Mutating an antibody Fv against SUS1

The starting design was an antibody Fv that sat with loops from both VH and VL against a helical surface of the transcription and mRNA export factor SUS1 from Agaricomycetidae. Every structure here was predicted and every binding outcome was inferred from those predictions, with nothing measured.

Target sequence: MPSKNDTEALYAQVQRKLVESGEWDRIQLILMNKLNESGWTDDLRHRSKENARDMEPLSFRVLLKGLAPHIQTSIPPAIRKEMMAVIRQYVEKQFE

Starting design: VH: DVQLQESGPSLVKPSQTLSLTCSVTGDSSSIYILSWIRKFPGNRLEYMGYVHKSGRTSYNPSLKSRISITRDTSKNQYYLDLNSVTTEDTATYYCANQSPDYWGQGTLVTVSA VL: DIVLTQSPATLSVTPGNSVSLSCRASQSISFNLHWYQQKSHESPRLLIKYASLLASGIPSRFRGRGRGTRFRLSINSVETEDFGMYFCQQPKSDNRTFGGGTKLEIK

Computed backbone of the complex, before any changes:
């Protein structure tokens, strides 16, 4: 099994190739479009408003910290699966 | 997987309302947006509009005074109503999901006196 | 509305040769462009998503490229089953408009 340092180097290499090719921006666009279509962004907006309602003073950092668990767990499984397939297609293309 | 199928009359008279149903089977919970699209004679496609699972709709501006797209979640059915049709509304009508990678087979509707 | 202009309207090709189809948007749509094939008596079939992503089950002889306002679909070594209509569509706006189509026919 590769060491932690080897794995981190591979991640950095893949990330650099995605950024340099412009595919990172494309992947982010696709993800945001799918999340918007599913209603995820509307739900996040609603939760943000509810969490901010009684906050005094209003703090973005505190609001974000309170939302982070939901953000990490609320992405629909189907969208997660679709995005993994998109990323796989790009990675396979880059290492042909 | 999800399957979509259009149904409704194949012949409608001018000035009447064209009413179609899209029936969804399989993983119906995967549908976030249901779109209606039509193909005219001469092979031109027109996006008609959609309904979102939240109930929000959006319609092609050229149709928005005549079109209504609705849903019945208990039946997994979606509906297209197009009012005051003319012979220029003769087309094959499709429903499709958000991607859209799932399309119905299409139903030809002829508007004729 | 975002207008998509496809060219040429008709493209004649001998099987085995390669072709390229054009779609131009009236304003920048970034990578928000899909390509479809439609054969006679069939529903449209999604070929390419977001300018360049191959849809599930689509042969690798289909390739998409482009960004912004100018997009192309290439078919390498056209096969007899590839003849039919090809459409581009933009999913950026709520009114997800289609191009006028290109007919691919045997030469």
């Amino acid at each position: 099994m590769p060491s932690k340092n080897d794995t981190e180097a591979l991640y950095a290499q893949v990330q650099r190739k995605l950024v340099e090719s412009g595919e990172w921006d494309r992947i982010q666009l696709i993800l945001m479009n799918k999340l918007n279509e599913s209603g995820w962004t509307d739900d996040l907006r609603h939760r943000s408003k509810e969490n901010a309602r009684d906050m005094e003073p209003l703090s973005f950092r505190v609001l974000l910290k309170g939302l982070a668990p939901h953000i990490q767990t609320s992405i629909p499984p189907a969208i997660r699966k679709e995005m993994m397939a998109v990323i796989r297609q790009y990675v396979e293309k880059q290492f042909e | 997987d999800v399957q979509l199928q259009e149904s409704g009359p194949s012949l409608v008279k001018p000035s009447q309302t064209l009413s179609l149903t899209c029936s969804v089977t399989g993983d119906s919970s995967s549908i976030y947006i249901l779109s209606w699209i039509r193909k005219f004679p001469g092979n031109r496609l027109e996006y008609m509009g959609y309904v979102h699972k939240s109930g929000r709709t959006s319609y092609n501006p050229s149709l928005k005074s005549r079109i209504s797209i609705t849903r019945d979640t208990s039946k997994n059915q979606y509906y297209l109503d197009l009012n005051s049709v003319t012979t220029e509304d003769t087309a094959t009508y499709y429903c499709a999901n958000q991607s859209p990678d799932y399309w119905g087979q299409g139903t030809l509707v002829t508007v004729s006196a | 509305d975002i207008v998509l202009t496809q060219s040429p309207a008709t493209l004649s090709v001998t099987p085995g040769n390669s072709v390229s189809l054009s779609c131009r948007a009236s304003q920048s749509i970034s990578f928000n462009l899909h390509w479809y094939q439609q054969k006679s008596h069939e529903s449209p079939r999604l070929l390419i998503k977001y300018a360049s992503l191959l849809a599930s089950g689509i042969p690798s002889r289909f390739r998409g490229r482009g960004r912004g306002t100018r997009f192309r679909l290439s078919i390498n070594s056209v096969e007899t089953e590839d003849f039919g209509m090809y459409f581009c569509q933009q999913p950026k706006s709520d009114n997800r408009t289609f191009g006028g189509g290109t007919k691919l026919e045997i030469k």

Residues are numbered sequentially along each chain. Binder residues carry VH or VL, and unprefixed residues belong to the target.

VL supplied most of the hydrophobic contact. VL F31 lay against R26 and L29, VL Y50 against I30, and VL L53 against V86. Hydrogen bonds joined VL N32 to N33, VL S52 and the VL Y50 backbone to R26, and the VL L54 backbone to Q89, while VL R96 formed a salt bridge with E37. VH I33 and VH Y32 rested on E37 and S38 respectively, and VH H52 and VH K53 hydrogen-bonded to the backbone of those same residues.

For VL Y50->I, predicted binding was lower than for the starting design. The tyrosine had covered I30, but the isoleucine met L29, M32 and N33 in a different pose. The aromatic side chain may have helped set the Fv's position in a way that a shorter, branched one could not.

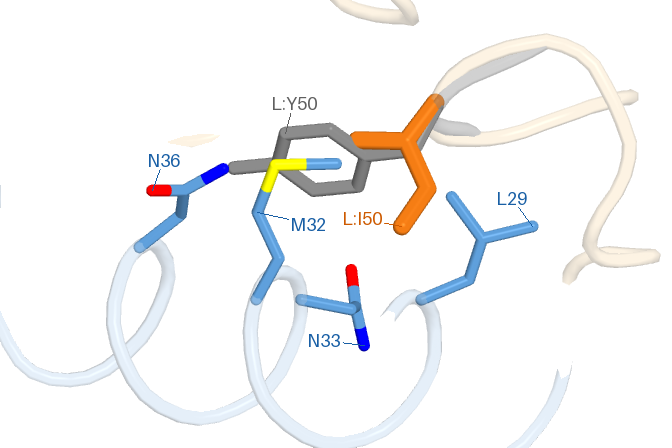
VL Y50->I near L29, M32 and N33, with the old binder overlaid on the new pose, the old side chain gray, the new one orange and target residues blue. Dashes in these pictures mark polar contacts in a single prediction; the description keeps to bonds found in a majority of the models.

VL Y50->R registered a large fall in predicted affinity. The contacts with I30 and R26 gave way to a complex that could not be placed reliably. A flexible, charged side chain was probably a poor cover for the nonpolar I30. The starting design remained the running best.

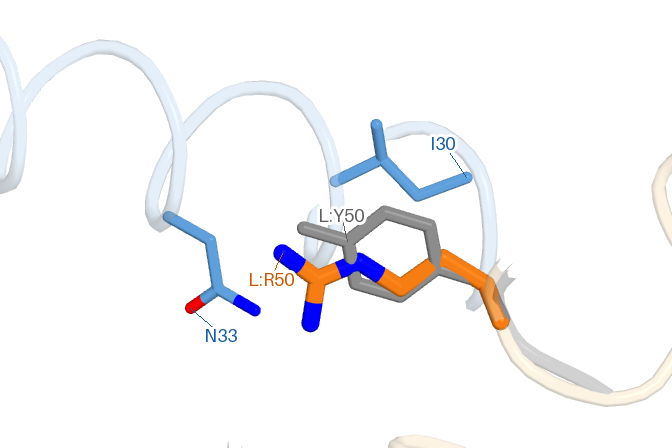
VL Y50->R overlaid on the earlier pose, beside I30 and N33.

According to the prediction, VL N32->W bound better than the running best. The asparagine's hydrogen bond to N33 was exchanged for an indole ring spread across L29, I30 and N33, which plausibly buried more of this partly hydrophobic surface. Nearby, VL F31 reached I30, VL Y50 gained a hydrogen bond to K34, and VL L53 touched Q89. The mutation was carried forward.

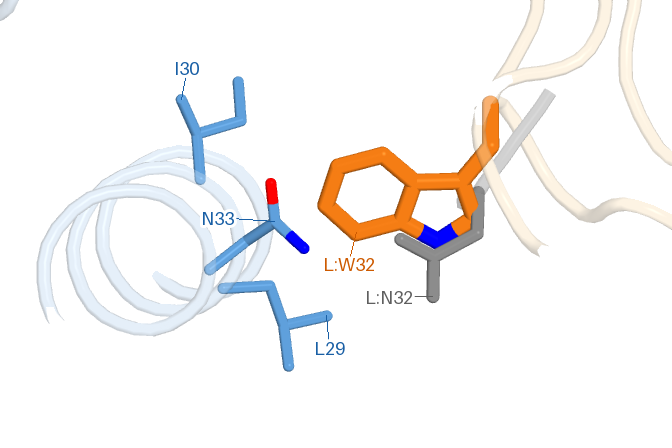
VL N32->W with L29, I30 and N33.

Set against the new running best, a design with VL F31->R, VL L54->Y and VL R96->N was predicted to bind far more weakly. It removed both the ring lying on R26, L29 and I30 and the charge paired with E37, and it changed the residue whose backbone bonded to Q89. No dependable pose emerged, and the loss could not be assigned to any one mutation.

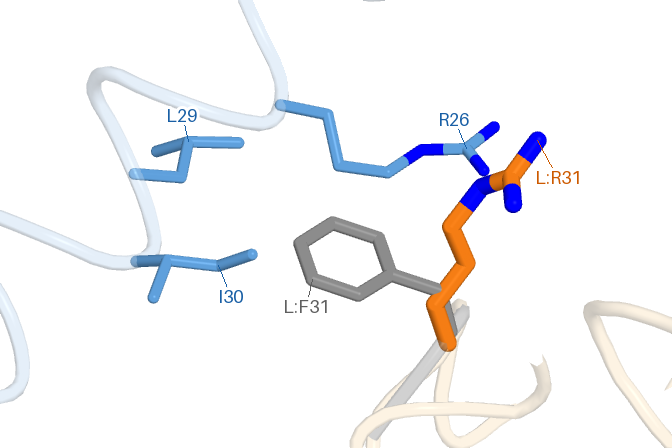
VL F31->R overlaid on the earlier pose, beside R26, L29 and I30.

For VH K53->G with VL L53->E and VL R96->I, computed binding was far lower. The original residues had provided a hydrogen bond to the S38 backbone, packing against V86, Q89 and Y90, and a salt bridge to E37. The new arrangement was uncertain. A carboxylate on a largely nonpolar patch could have been costly, but its effect was not isolated.

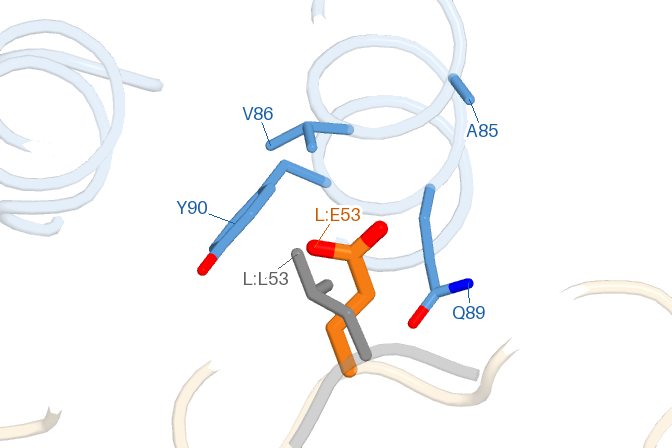
VL L53->E with A85, V86, Q89 and Y90.

VH I33->K registered a rise in predicted affinity. The lysine lay against E37 as the isoleucine had and added a salt bridge to it, so its hydrocarbon stem and charged tip both appeared useful. A close approach between the negative charges of VH D101 and E82 also disappeared. This design, which retained VL W32, became the running best.

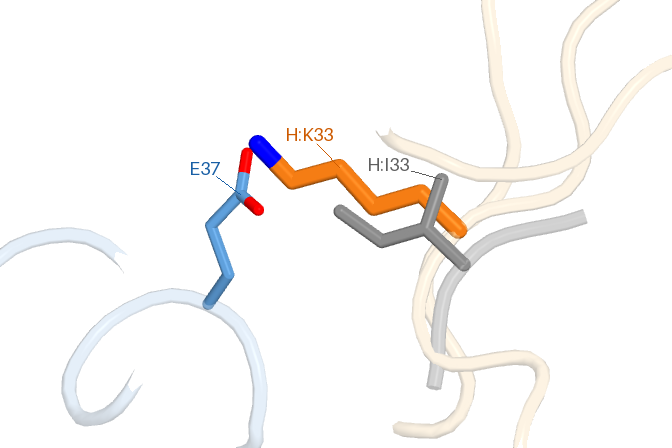
VH I33->K with E37.

The prediction had VL W32->G binding far worse than the running best. Glycine left no side chain to cover L29, I30 and N33, and the Fv had no well-defined placement. Both the empty space and a more flexible loop may have contributed.

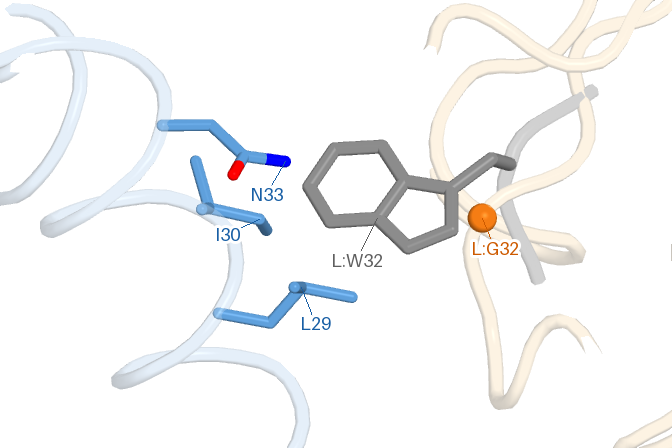
VL W32->G with L29, I30 and N33.

VL Y50->R, tried again on the current running best, came out far weaker in the model. Here the tyrosine's contact was with I30 alone, and arginine again gave no trustworthy pose. The mutations adopted in between had evidently not made this ring dispensable.

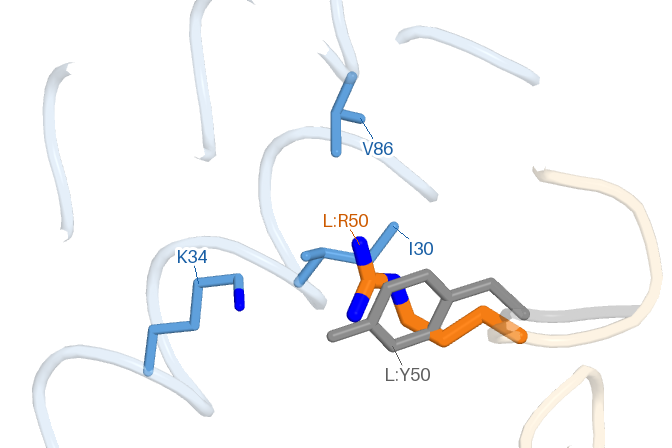
VL Y50->R overlaid on the earlier pose, beside I30, K34 and V86.

For VL L53->Y, expected binding was much lower. Leucine had fitted against V86, Q89 and Y90, whereas the tyrosine design could not be positioned with confidence. The site may have had too little room for a long, rigid ring with a polar tip.

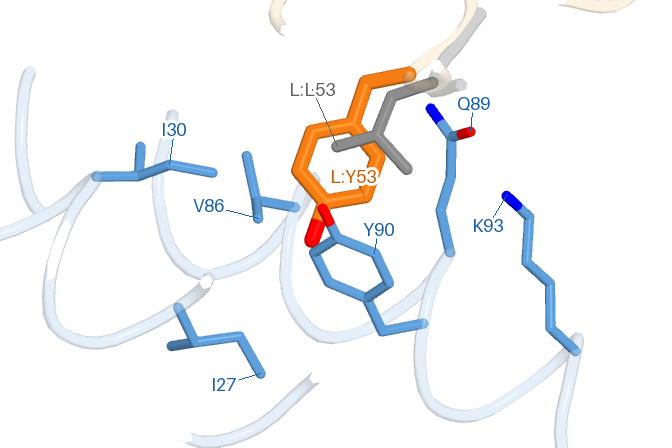
VL L53->Y overlaid on the earlier pose, beside I30, V86, Q89 and Y90.

VL L54->E showed a steep drop in computed affinity. The backbone hydrogen bond to Q89 was replaced by a salt bridge from the glutamate to R26, and the Fv adopted a different pose. The new charge pair apparently did not make up for leaving the earlier arrangement.

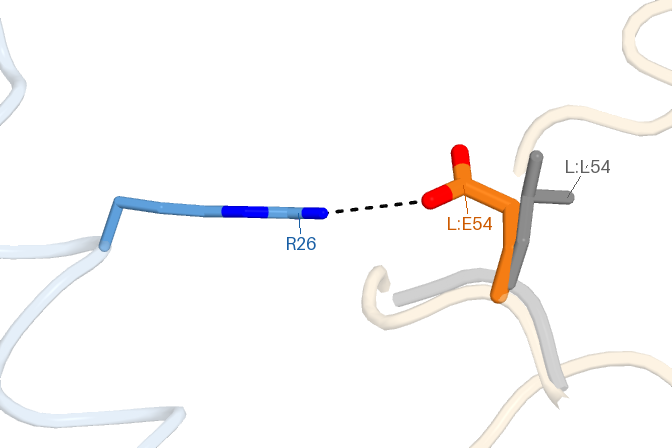
VL L54->E near R26, with the old binder overlaid on the new pose.

According to the model, VL R96->H bound far worse than the running best. Arginine had paired with E37, and with histidine no reliable pose was found. Histidine is shorter and mostly uncharged at neutral pH, so it was unlikely to sustain that salt bridge.

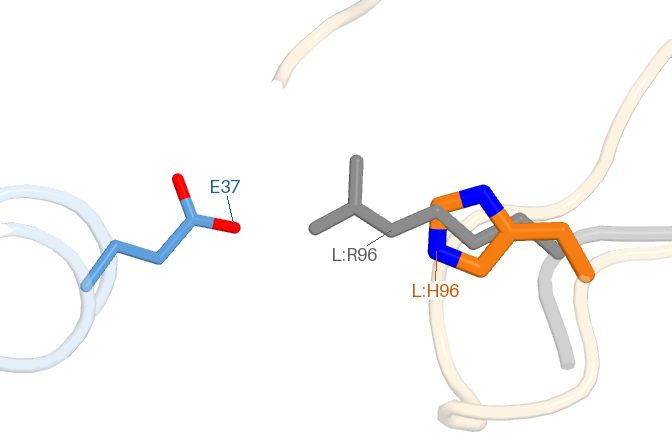
VL R96->H overlaid on the earlier pose, beside E37.

Compared with the running best, the combination of VL F31->W, VL L53->I and VL R96->Y was predicted to bind more weakly. VL W31 kept the phenylalanine's partners, VL I53 touched R26 and V86 but left Q89 and Y90, and VL Y96 only grazed E37. VL W32 also slipped off L29 and I30. New contacts from VH Q98 to E37, VL K49 to E82 and the VL Y50 backbone to R26 seemed insufficient compensation.

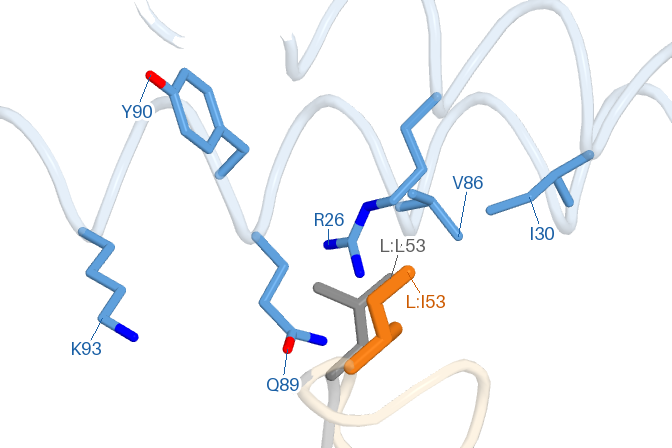
VL L53->I with R26, V86, Q89 and Y90.

For VL F31->W alone, modelled binding was lower. Both rings lay against R26, L29 and I30, so the local contacts did not explain the difference. VH D101 moved back near E82, however, and that repulsion may have played a part.

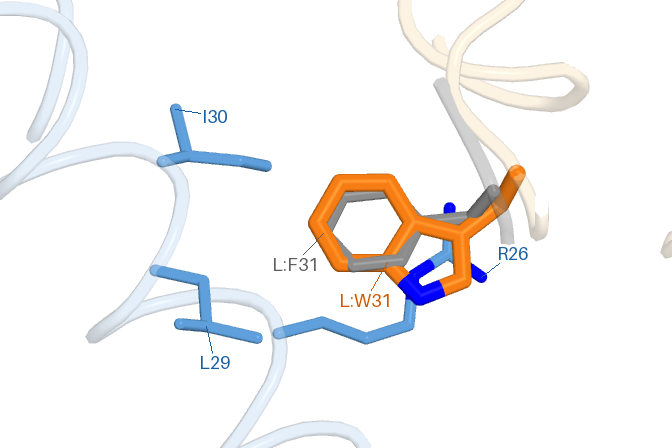
VL F31->W with R26, L29 and I30.

A design combining VH Y32->F, VH Q98->D and VL F31->M registered a large loss of predicted affinity. Beforehand, VH Y32 had rested on E37 and S38, VH Q98 had brushed E37, and VL F31 had covered R26, L29 and I30. The new pose was too uncertain to interpret. An aspartate near E37 could have been repelled, though the lost hydroxyl or aromatic ring might also have mattered.

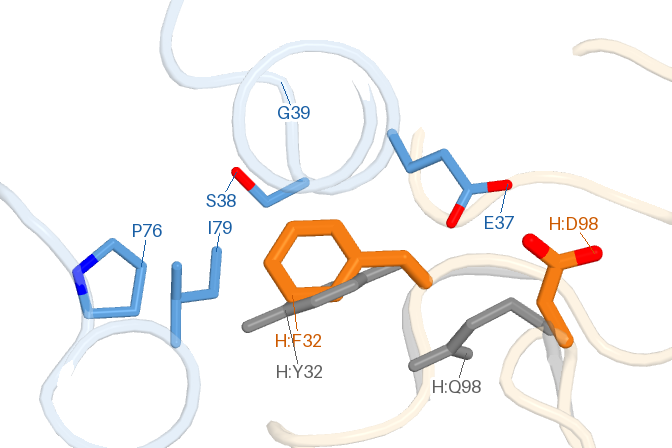
VH Y32->F and VH Q98->D overlaid on the earlier pose, beside E37, S38 and I79.

By the prediction, VH H52->R together with VL S52->D and VL L54->Y bound better than the running best. VL S52 had by then been hydrogen-bonding to K93, and the aspartate formed salt bridges with both K93 and R26. VH R52 traded the histidine's bond to the E37 backbone for one to the N36 backbone while leaning on E37. VL Y54 preserved the backbone bond to Q89.

Elsewhere, VH Y32 settled against E82, and both it and VH Q98 hydrogen-bonded to that residue. VH K53 lost its bond to S38 and VL R96 its salt bridge to E37, so neither contact was required in this arrangement. The aspartate's charge pairing was a plausible contributor, but no mutation was tested alone. All three were carried forward.

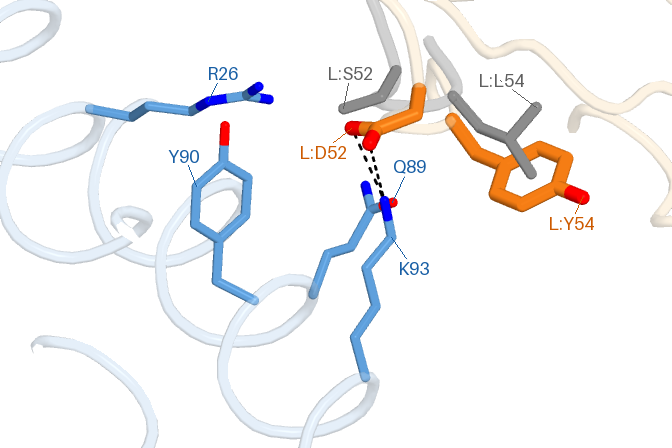
VL S52->D and VL L54->Y with R26, Q89, Y90 and K93.

VL W32->Q and this new running best were predicted to bind about equally well. Glutamine made only glancing contact with L29 and N33, where tryptophan had covered both along with I30, so the contacts did not account for the tie. Perhaps the recently gained interactions had reduced reliance on the large ring. Tryptophan was kept.

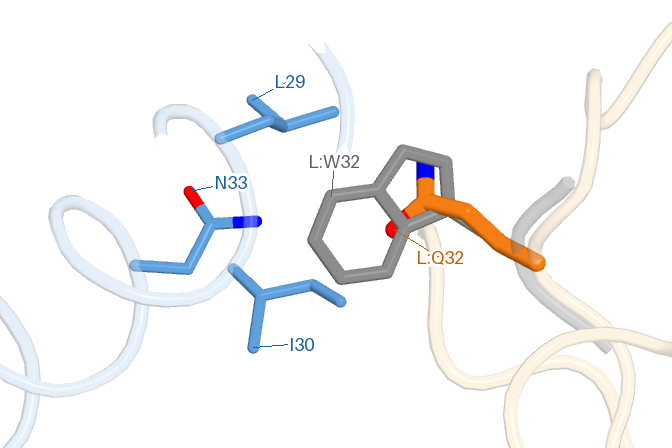
VL W32->Q with L29, I30 and N33.

For VL F31->E, predicted binding was far lower. Glutamate still touched R26, but it formed no salt bridge and lost L29 and I30. Covering those hydrophobic residues seemed to matter more here than offering an opposite charge to the arginine.

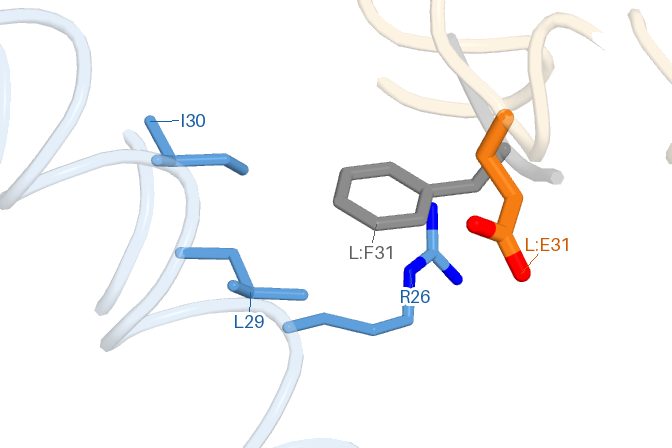
VL F31->E with R26, L29 and I30.

VH Y32->G showed a decline in computed affinity. Tyrosine had spanned E37, S38, A78, I79 and E82 and hydrogen-bonded to E82, while glycine scarcely reached E37 and S38. VH Q98 lost its bond to E82 as well. VH R52 gained a salt bridge and VH S54 a hydrogen bond, both with D42, but these apparently could not replace the ring's broad contact.

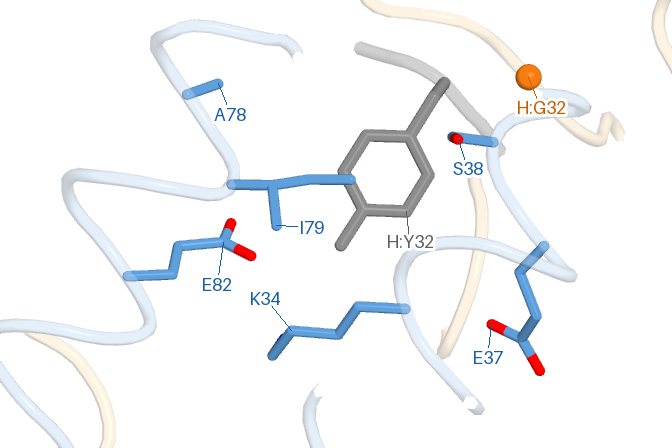
VH Y32->G with E37, S38, A78, I79 and E82.

The best design overall carried VH I33->K, VH H52->R, VL N32->W, VL S52->D and VL L54->Y. It was predicted to bind far better than the starting design, with moderate confidence in the modelled interface.

Final design: VH: DVQLQESGPSLVKPSQTLSLTCSVTGDSSSIYKLSWIRKFPGNRLEYMGYVRKSGRTSYNPSLKSRISITRDTSKNQYYLDLNSVTTEDTATYYCANQSPDYWGQGTLVTVSA VL: DIVLTQSPATLSVTPGNSVSLSCRASQSISFWLHWYQQKSHESPRLLIKYADLYASGIPSRFRGRGRGTRFRLSINSVETEDFGMYFCQQPKSDNRTFGGGTKLEIK

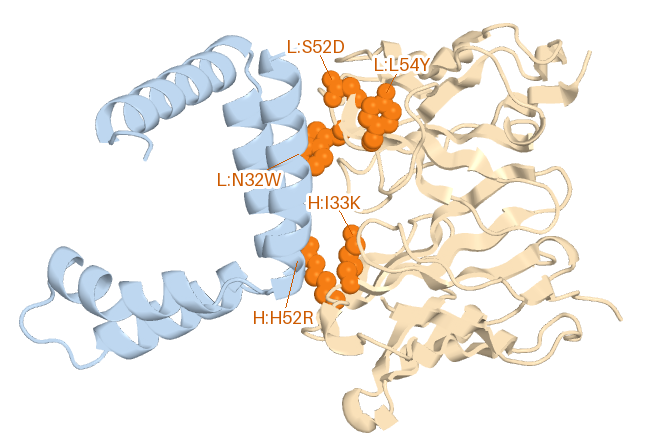
The whole final complex, with the target pale blue, the binder pale orange and side chains that differ from the start as orange spheres.

Against this target, the predictions favored uncharged cover for the hydrophobic patches. Around L29 and I30, that meant phenylalanine at VL 31, tyrosine at VL 50 and tryptophan at VL 32, although glutamine served about as well at VL 32 in the final design. Against V86, Q89 and Y90, it meant leucine at VL 53. Tyrosine at VH 32 linked E37 and S38 with A78, I79 and E82, and glutamine at VH 98 added a hydrogen bond to E82.

Around that packing, the favored designs matched the target's charges, with lysine at VH 33 facing E37 and aspartate at VL 52 between R26 and K93. The aspartate was supported only as part of a set with arginine at VH 52 and tyrosine at VL 54. Arginine remained the safest choice at VL 96, since every design that replaced it fared worse, even though its salt bridge was absent at the end.

The predictions argued against charge at VL 31 or VL 50, glutamate at VL 54, a bulkier side chain at VL 31 or VL 53, loss of the ring at VL 50, and glycine at position 32 of either chain. They favored new salt bridges when the hydrophobic packing stayed in place.